# Substitutions in a minibinder against a SHOCT domain-containing protein

The target was a SHOCT domain-containing protein from Halobacteria.

Target sequence: MGLFGSDDEGLDYEPHGEYVTPERVEKIEDVLDDGEQVMYLTRGSTVDVEGAGSGSSLFGDDRSRKSGTRGYVRAAFTEDRVVVKVPQLLGSDERTVPYHNIVTADLDTGFVNKRISLHTAGPTYHIEVHEPGKDECRDIVAFVRDQIEAVQSGGDTSSNAEPESPADRLREIESLHDDGLLSDDEYEEKREQLIGEL

Starting binder sequence: MFEEFEREAREAGLEIDEAMDFVFSVFRMFAREEAKAGPEAVKEEAARFLEEQLRFASVFPPETAEYYRRWLERIRA

A model of the two together, with the target as the first chain:
Amino acid sequence: MGLFGSDDEGLDYEPHGEYVTPERVEKIEDVLDDGEQVMYLTRGSTVDVEGAGSGSSLFGDDRSRKSGTRGYVRAAFTEDRVVVKVPQLLGSDERTVPYHNIVTADLDTGFVNKRISLHTAGPTYHIEVHEPGKDECRDIVAFVRDQIEAVQSGGDTSSNAEPESPADRLREIESLHDDGLLSDDEYEEKREQLIGEL
Amino acid sequence: MFEEFEREAREAGLEIDEAMDFVFSVFRMFAREEAKAGPEAVKEEAARFLEEQLRFASVFPPETAEYYRRWLERIRA
């Protein structure tokens, strides 16, 4: 019955990120819920927690969580949350940030160093990323923003107007494509996205 | 300059654990960016990266920590 007893040929789901492999999921799996699906993964040097009191430098003399004792951290971006595993000599530490707690997400890029910042009403979480590359990091931030929007749309972020169904959106983008207002590539991308919502 | 990091570590006989593999992966990225934009463009990032690694020097083999310190000096020279 071991959850790792299979031959690790593949995941039971389709992750979004190319960096997500069975071997990499295994390394963070102990901090995941049973059956939780990992859409993106990162590996980087640190995670910092800034400003439980809003990040003021003097009043932001809060303890920043530094990297663990192994010199790297891993983060998983699932459908419901971001979870960071900080390896230690004895076990690991974890931090979790559900998307409903996140106000916004940002990406800062250098030549190699990337930083994903998750802004909450309280602290800001800075996740340093070295793997994967910049393009997948942009996809990660877009995914986080989509998850934030999904949670807020379930509340009252938009007006009381009836939300468009995915089928209605499909008809709309078909109409735009037929009118020459979307390229074939734009149409196909939007269509695939909306079909995944049905 | 950064392309030599992994080769010199192996020639020095350093232990290659998962932490060292991570550092090698990062230095391969620095080497690629060095090839595009020159070493001066990436030296600050590489130095900060090694400084972050050296925060854990007490849990690395001493020769690995010393290797990172020598590289940090080389980068900042």
């Amino acid at each position: 019955m071991g959850l790792f007893g299979s031959d690790d040929e593949g995941l039971d789901y389709e992750p979004h990120g190319e960096y997500v492999t069975p071997e990499r999921v295994e390394k963070i799996e102990d901090v995941l819920d049973d059956g939780e699906q990992v859409m993106y993964l990162t590996r980087g040097s640190t995670v910092d927690v800034e400003g439980a009191g809003s990040g003021s430098s003097l009043f932001g003399d809060d303890r920043s969580r530094k990297s663990g004792t192994r010199g790297y951290v891993r983060a998983a971006f699932t459908e419901d949350r971001v979870v960071v595993k900080v390896p230690q000599l004895l076990g690991s530490d974890e931090r979790t940030v559900p998307y409903h707690n996140i106000v916004t997400a940002d990406l800062d890029t250098g030549f190699v160093n990337k930083r994903i910042s998750l802004h909450t009403a309280g602290p800001t979480y800075h996740i340093e990323v070295h793997e994967p590359g910049k393009d997948e990091c942009r996809d990660i931030v877009a995914f986080v923003r989509d998850q934030i929007e999904a949670v807020q749309s379930g509340g009252d972020t938009s007006s009381n107007a009836e939300p468009e169904s995915p089928a209605d959106r499909l008809r709309e983008i078909e109409s735009l494509h037929d009118d020459g207002l979307l390229s074939d590539d734009e149409y196909e991308e939007k269509r695939e996205q909306l079909i995944g919502e049905l | 300059m950064f392309e030599e990091f992994e080769r010199e570590a192996r020639e020095a006989g350093l232990e290659i654990d998962e932490a060292m593999d991570f550092v090698f992966s990062v230095f391969r990225m620095f080497a690629r960016e060095e090839a595009k934009a020159g070493p001066e463009a990436v030296k600050e990032e590489a130095a900060r990266f090694l400084e972050e690694q050296l925060r854990f020097a007490s849990v690395f083999p001493p020769e690995t920590a010393e290797y990172y310190r020598r590289w940090l000096e080389r980068i900042r020279a």

All structures and effects on binding described here were computed predictions, not laboratory measurements.

## A19G and F60W

In the starting binder, the initial parent, A19 in helix 2 rested against target Y72, while loop residue F60 grazed target R70. Combining A19G with F60W was predicted to weaken binding greatly. The candidate had no reliable pose. Glycine removes a methyl group and can loosen a helix, but its effect could not be separated from that of the larger ring.

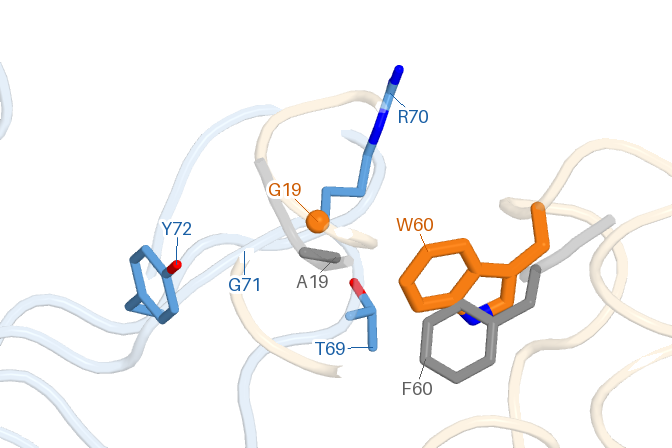
A19G and F60W near target T69, R70, G71 and Y72, with old side chains gray, new ones orange and target residues blue. Each close-up shows one of several predicted models, with close polar atoms joined by dashes; the text follows the consensus of the predictions, so the two can differ.

## F30Y and A41E

F30Y added a hydroxyl to a helix 2 ring touching target V112, and A41E put a charge on a helix 3 residue touching target F111. The modelled interaction got much weaker, and the binder's placement was uncertain. Polar groups may have been costly to bury against these hydrophobic target residues.

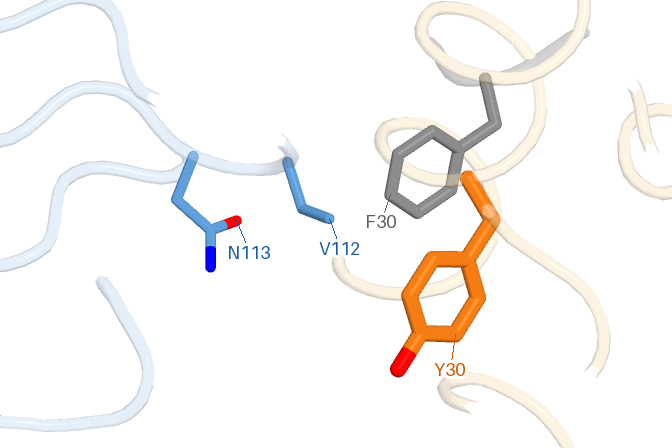
F30Y beside target V112 and N113.

## Q53M, V59G and F60W

Q53M replaced a helix 3 glutamine that lay against target G71 and hydrogen-bonded to its backbone. V59G and F60W changed loop residues that brushed target T69 and L89, and target R70, respectively. This candidate was predicted to bind far more weakly, with no dependable pose. Methionine could not supply the glutamine's hydrogen bond, which possibly mattered in this setting.

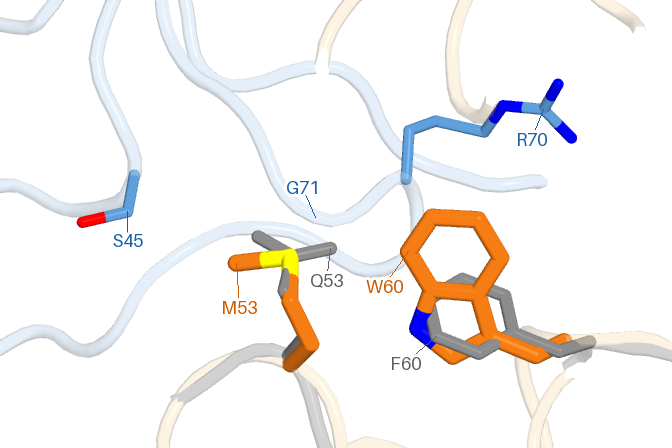
Q53M and F60W, overlaid on the parent's pose, near target S45, R70 and G71.

## A41E and Q53R

A41E and Q53R altered the helix 3 contacts with target F111 and G71, respectively. The pair was predicted to impair binding severely, and no new contacts could be assigned. Glutamate again may have suited the aromatic neighbor poorly, while arginine may have been too long for the space by target G71.

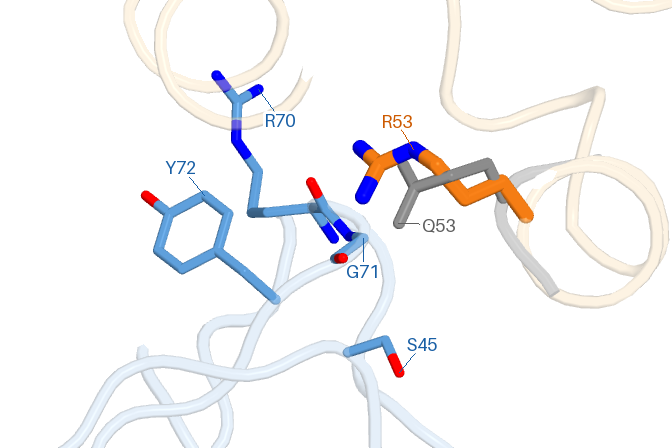
Q53R, overlaid on the parent's pose, near target S45, R70, G71 and Y72.

## F22V and E45S

F22V shrank a helix 2 ring that contacted target R43, G44, S45, Y72 and H130. E45S shortened a helix 3 glutamate that lay against the target loop at G110 and hydrogen-bonded to its backbone at F111, V112 and N113. Together they were predicted to weaken binding sharply.

The pose shifted, leaving V22 against target S45, G71 and Y72 and binder S45 without a lasting partner. Binder E18 gained contact with target G71 but lost its salt bridge to target K27. The shorter side chains probably could not hold the original arrangement.

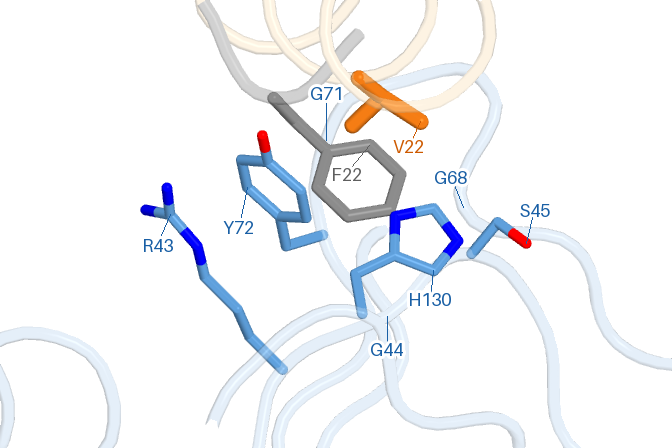
F22V among target R43, G44, S45, G71, Y72 and H130.

## V59G and F60W

V59G and F60W changed the binder loop, where V59 had only skimmed target T69 and L89, and F60 target R70. The candidate was predicted to bind more tightly and became the parent.

W60 lay against target G68 and R70 and hydrogen-bonded to the backbone of target T69, while G59 made no persistent contact. Losses included the contact of binder A19 with target Y72 and the salt bridge from binder D21 to target R43. Tryptophan offers a broader face and a hydrogen-bond donor, and glycine may have let it settle into place. This candidate differed from the earlier triple substitution only by retaining Q53, so Q53M had been damaging in that background.

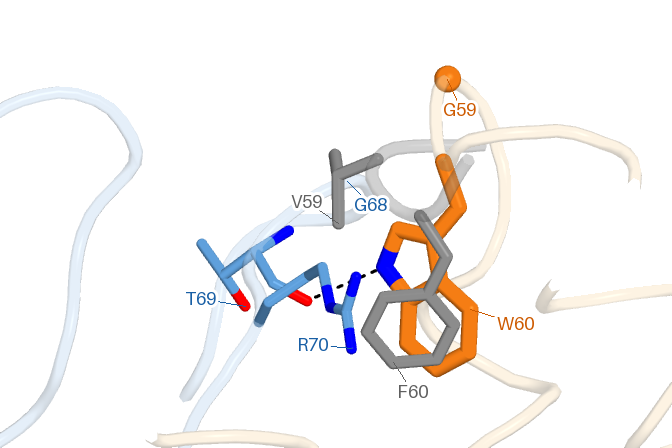
F60W and V59G near target G68, T69 and R70, with the previous binder overlaid on the new pose.

## A19G and I75V

A19G removed a methyl group that now touched target R70, and I75V trimmed a helix 4 residue with no stable target contact. The modelled interaction got far weaker.

The binder moved, with G19 only brushing target R65, S67, G68 and R70, and V75 still unengaged. Binder D17 gained hydrogen bonds to target K66 and S67, but binder F22 left target R43 and G44. Either substitution may have changed how the helices sat together.

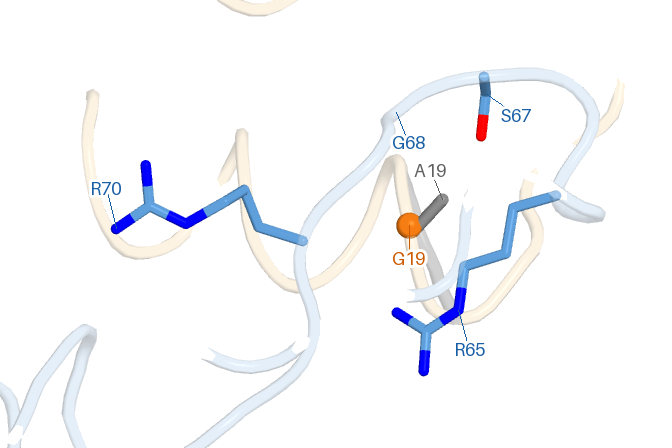
A19G near target R65, S67, G68 and R70, with the parent overlaid on the new pose.

## F30W and E33Q

In helix 2, F30W enlarged the ring touching target V112, and E33Q neutralized a residue lying against target F111 and V112. These substitutions were predicted to impair binding greatly. The binder adopted a different pose, in which Q33 kept its partners but W30 had no consistent one. The indole may have been too bulky for the original site.

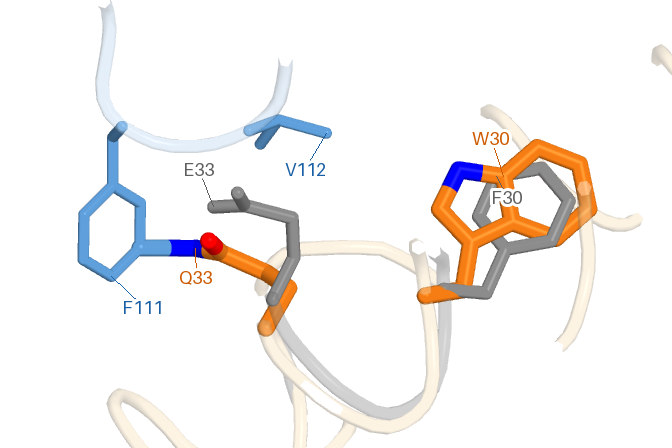
E33Q and F30W near target F111 and V112, with the parent overlaid on the new pose.

## F30M, A41W and F49S

F30M, A41W and F49S changed binder residues that met target V112, F111 and H130, respectively. The candidate was predicted to bind much more weakly and could not be placed with confidence. Lost aromatic packing and crowding by the new tryptophan were both plausible causes.

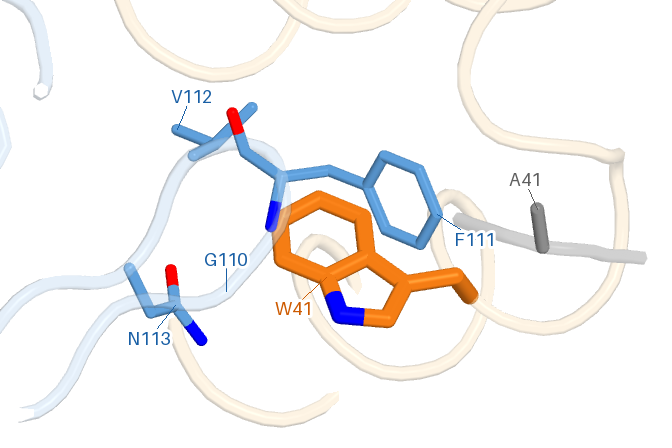
A41W, overlaid on the parent's pose, beside target G110, F111, V112 and N113.

## M29Y, Q53F and P61D

M29Y replaced a helix 2 methionine nestled against target V112, H130 and E131. Q53F removed an amide now hydrogen-bonded to target S45, and P61D replaced a loop proline that grazed target R70. The combination was predicted to weaken binding markedly, leaving no trustworthy pose. Rigid rings may have fitted poorly where flexible chains had been, or the loop may have needed its proline.

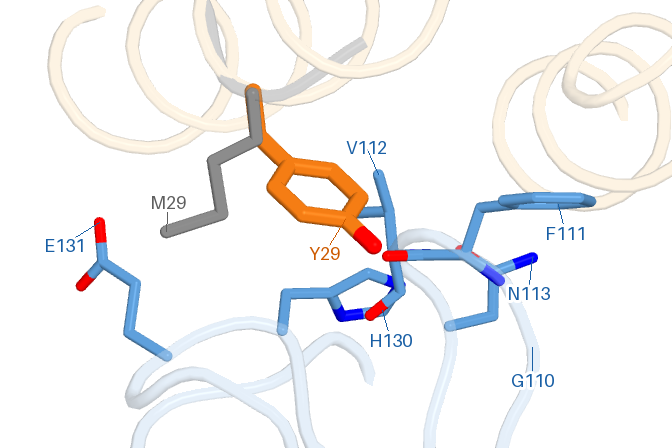
M29Y, overlaid on the parent's pose, near target F111, V112, H130 and E131.

## A19G, F24M and Q53M

A19G and Q53M changed the binder residues that touched target R70 and hydrogen-bonded to target S45, respectively. F24M replaced a helix 2 residue with no regular target contact. The modelled interaction got stronger, and all three substitutions passed into the parent.

M53 packed against target S45 and G71, G19 lightly touched target R70 and Y72, and M24 remained unengaged. Binder D21 regained its salt bridge to target R43, and binder E18 and F49 gained packing against target K27 and S45, respectively. Binder E33 lost target V112, and W60 lost target G68.

Because Q53M without A19G and F24M had been damaging, its effect evidently depended on one or both. A small adjustment of the helices may have accommodated methionine, although the contacts did not establish this.

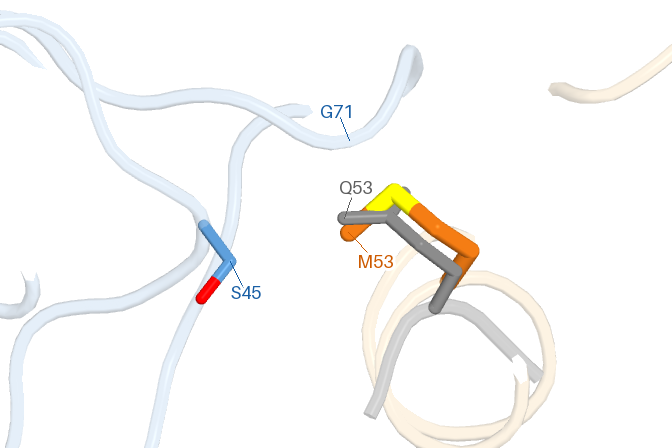
Q53M beside target S45 and G71.

## F22V, E52N and W60F

F22V cut back the ring spanning target R43 to S45, G71, Y72 and H130. E52N replaced a helix 3 glutamate that hydrogen-bonded to target S45 and paired with target R65, and W60F reduced the ring on target R70. The set was predicted to impair binding heavily, and no clear pose emerged. Lost packing surface and the missing negative charge could each have contributed.

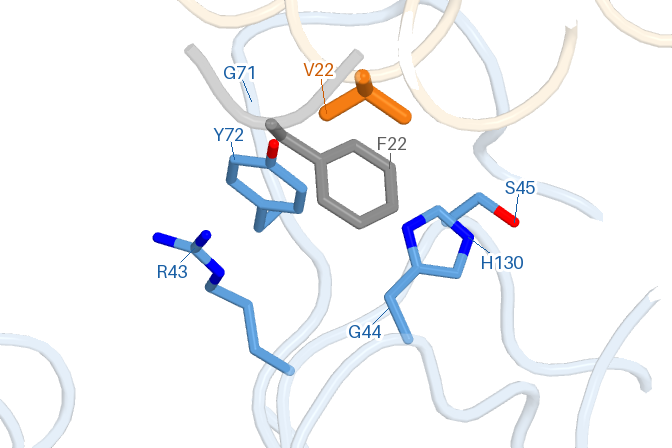
F22V among target R43, G44, S45, G71, Y72 and H130.

## M29F and S58T

M29F replaced the methionine contacting target V112, H130 and E131, while S58T added a methyl group to a loop residue that skimmed target T69. This candidate was predicted to bind far more weakly.

F29 retained only target V112, and T58 brushed target T69, R70 and L89. Binder E45 lost its contact with target G110 and its hydrogen bond to the backbone of target F111. As with tyrosine earlier, a stiff ring probably could not follow the surface that methionine reached.

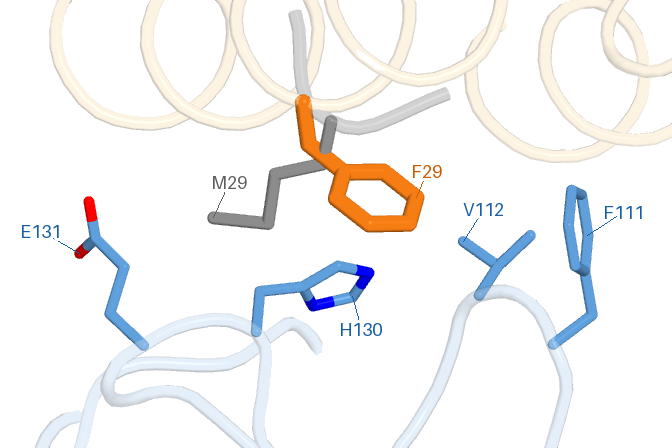
M29F near target F111, V112, H130 and E131.

## M29Y and E52H

M29Y changed the same methionine at target V112, H130 and E131, and E52H replaced the glutamate linked to target S45 and R65. The modelled interaction got much weaker, with the pose unresolved. Tyrosine may again have fitted badly, and a largely neutral histidine was unlikely to preserve the salt bridge.

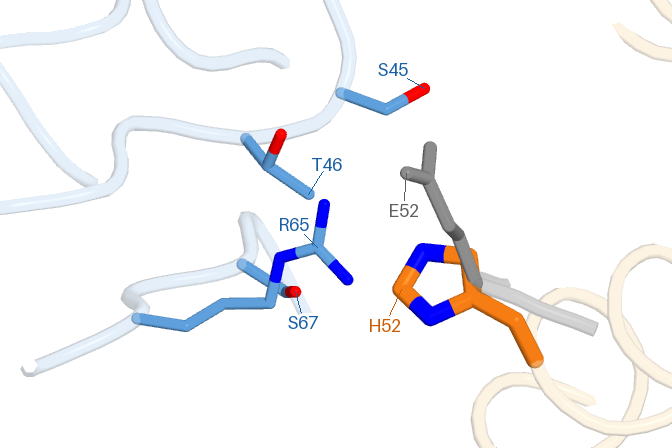
E52H near target S45, T46, R65 and S67.

## F5L, W60D and P61N

F5L altered a helix 1 residue without a lasting target contact. W60D and P61N changed loop residues that lay against and lightly touched target R70, respectively. The three were predicted to weaken binding greatly.

D60 merely grazed target T69, and neither L5 nor N61 engaged the target. Binder D17 also lost its salt bridge to target R70. Despite its complementary charge, D60 did not pair with that arginine, suggesting that aromatic packing served better here.

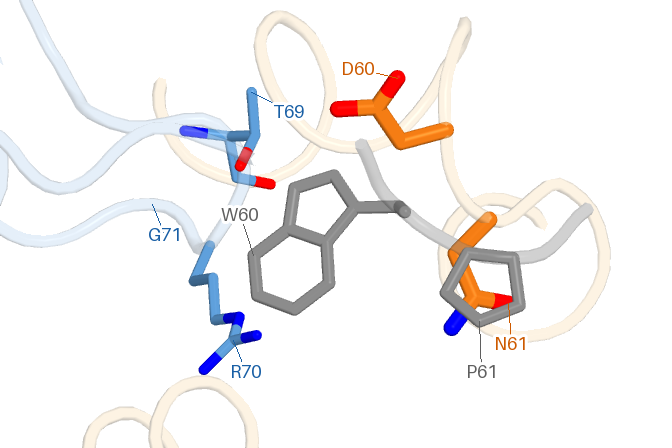
W60D and P61N near target T69, R70 and G71.

## F30P, G59S and W60F

F30P and W60F replaced the rings on target V112 and R70, respectively. G59S changed a glycine whose backbone now hydrogen-bonded to target R70 and to the backbone of target T69. The candidate was predicted to bind much more weakly and had no credible pose. Proline probably disturbed helix 2, and the other substitutions may have spoiled the loop's fit.

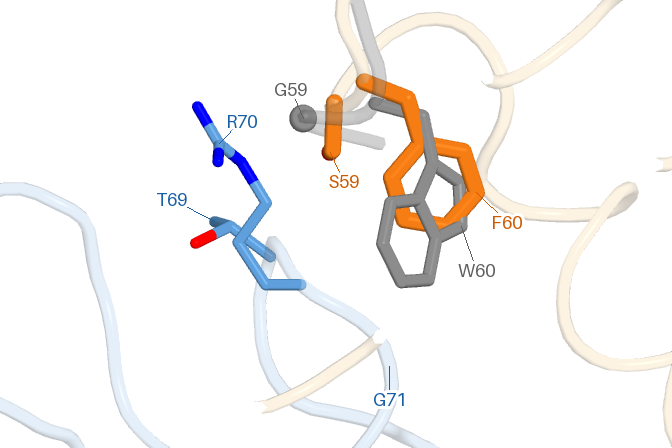
G59S and W60F, overlaid on the parent's pose, near target T69, R70 and G71.

## E15D, F22Y and A41V

E15D shortened a loop residue that brushed target R70. F22Y added a hydroxyl to the ring among target R43 to S45, G71, Y72 and H130, and A41V enlarged the residue touching target F111. These changes were predicted to impair binding severely, and the new contacts could not be determined. There may have been too little room for the hydroxyl or the branched valine.

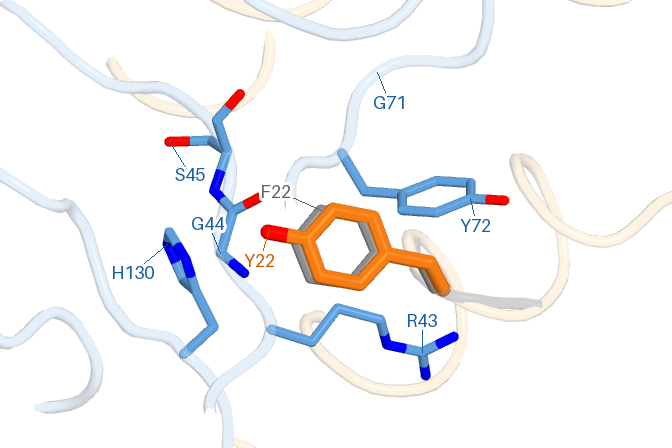
F22Y, overlaid on the parent's pose, among target R43, G44, S45, G71, Y72 and H130.

## V26A and A57M

V26A trimmed a helix 2 residue resting on target H130, and A57M lengthened a loop residue in glancing contact with target G68 to G71. The modelled interaction got far weaker, with no reliable placement. A gap at target H130 or crowding against the target loop could have been responsible.

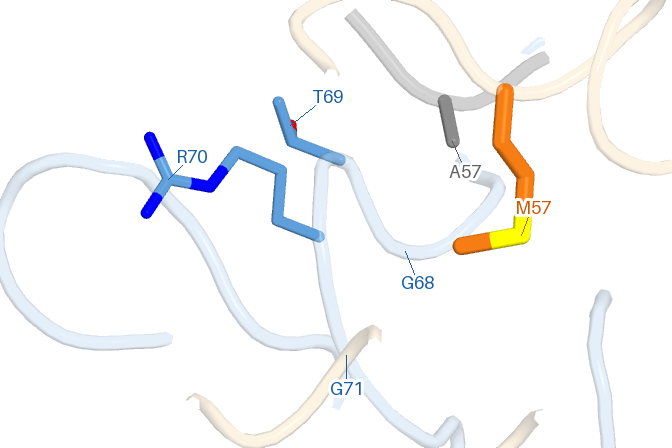
A57M beside target G68, T69, R70 and G71.

## The design carrying A19G, F24M, Q53M, V59G and F60W

The best design combined these five substitutions and was predicted to bind much more tightly than the starting binder, with a confidently modelled interface.

Final binder sequence: MFEEFEREAREAGLEIDEGMDFVMSVFRMFAREEAKAGPEAVKEEAARFLEEMLRFASGWPPETAEYYRRWLERIRA

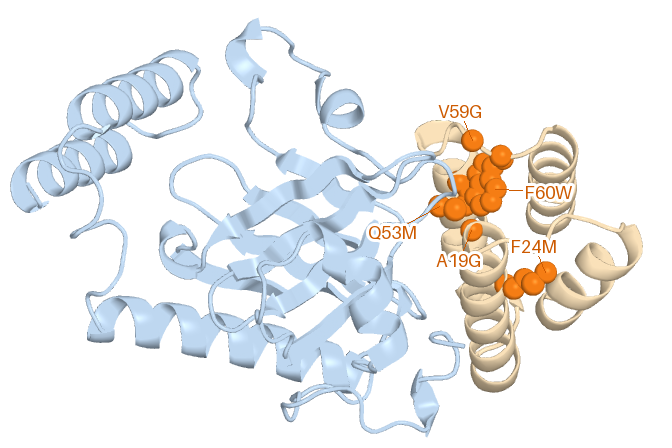
The whole final complex, with the target pale blue, the binder pale orange and side chains that differ from the start as orange spheres.

## What the predictions favored

The predictions favored a closely fitted hydrophobic center. Binder F22 lay among target R43 to S45, G71, Y72 and H130, while binder V26, F49 and a flexible M29 also met target H130. Binder F30 covered target V112, and a small A41 sat against target F111.

Acidic binder residues surrounded this center: D17 paired with target R70, E18 with target K27 and R74, D21 with target R43, and E52 with target R65. Binder E45 reached the target backbone at F111 to N113, and binder R55 paired with target D62. Of these binder positions, only 45 and 52 were varied.

Near target T69 and R70, the favored binder loop combined glycine at 59, bonding through its backbone, with tryptophan at 60. Methionine at binder position 53 was favored only alongside G19 and M24.

The predictions disfavored candidates that shrank binder F22, V26, E45, F49 or W60, added a hydroxyl to F22, put a ring at 29, replaced F30, enlarged A41 or removed the charge of E52. Because these substitutions always came in combination, each preference remained an inference.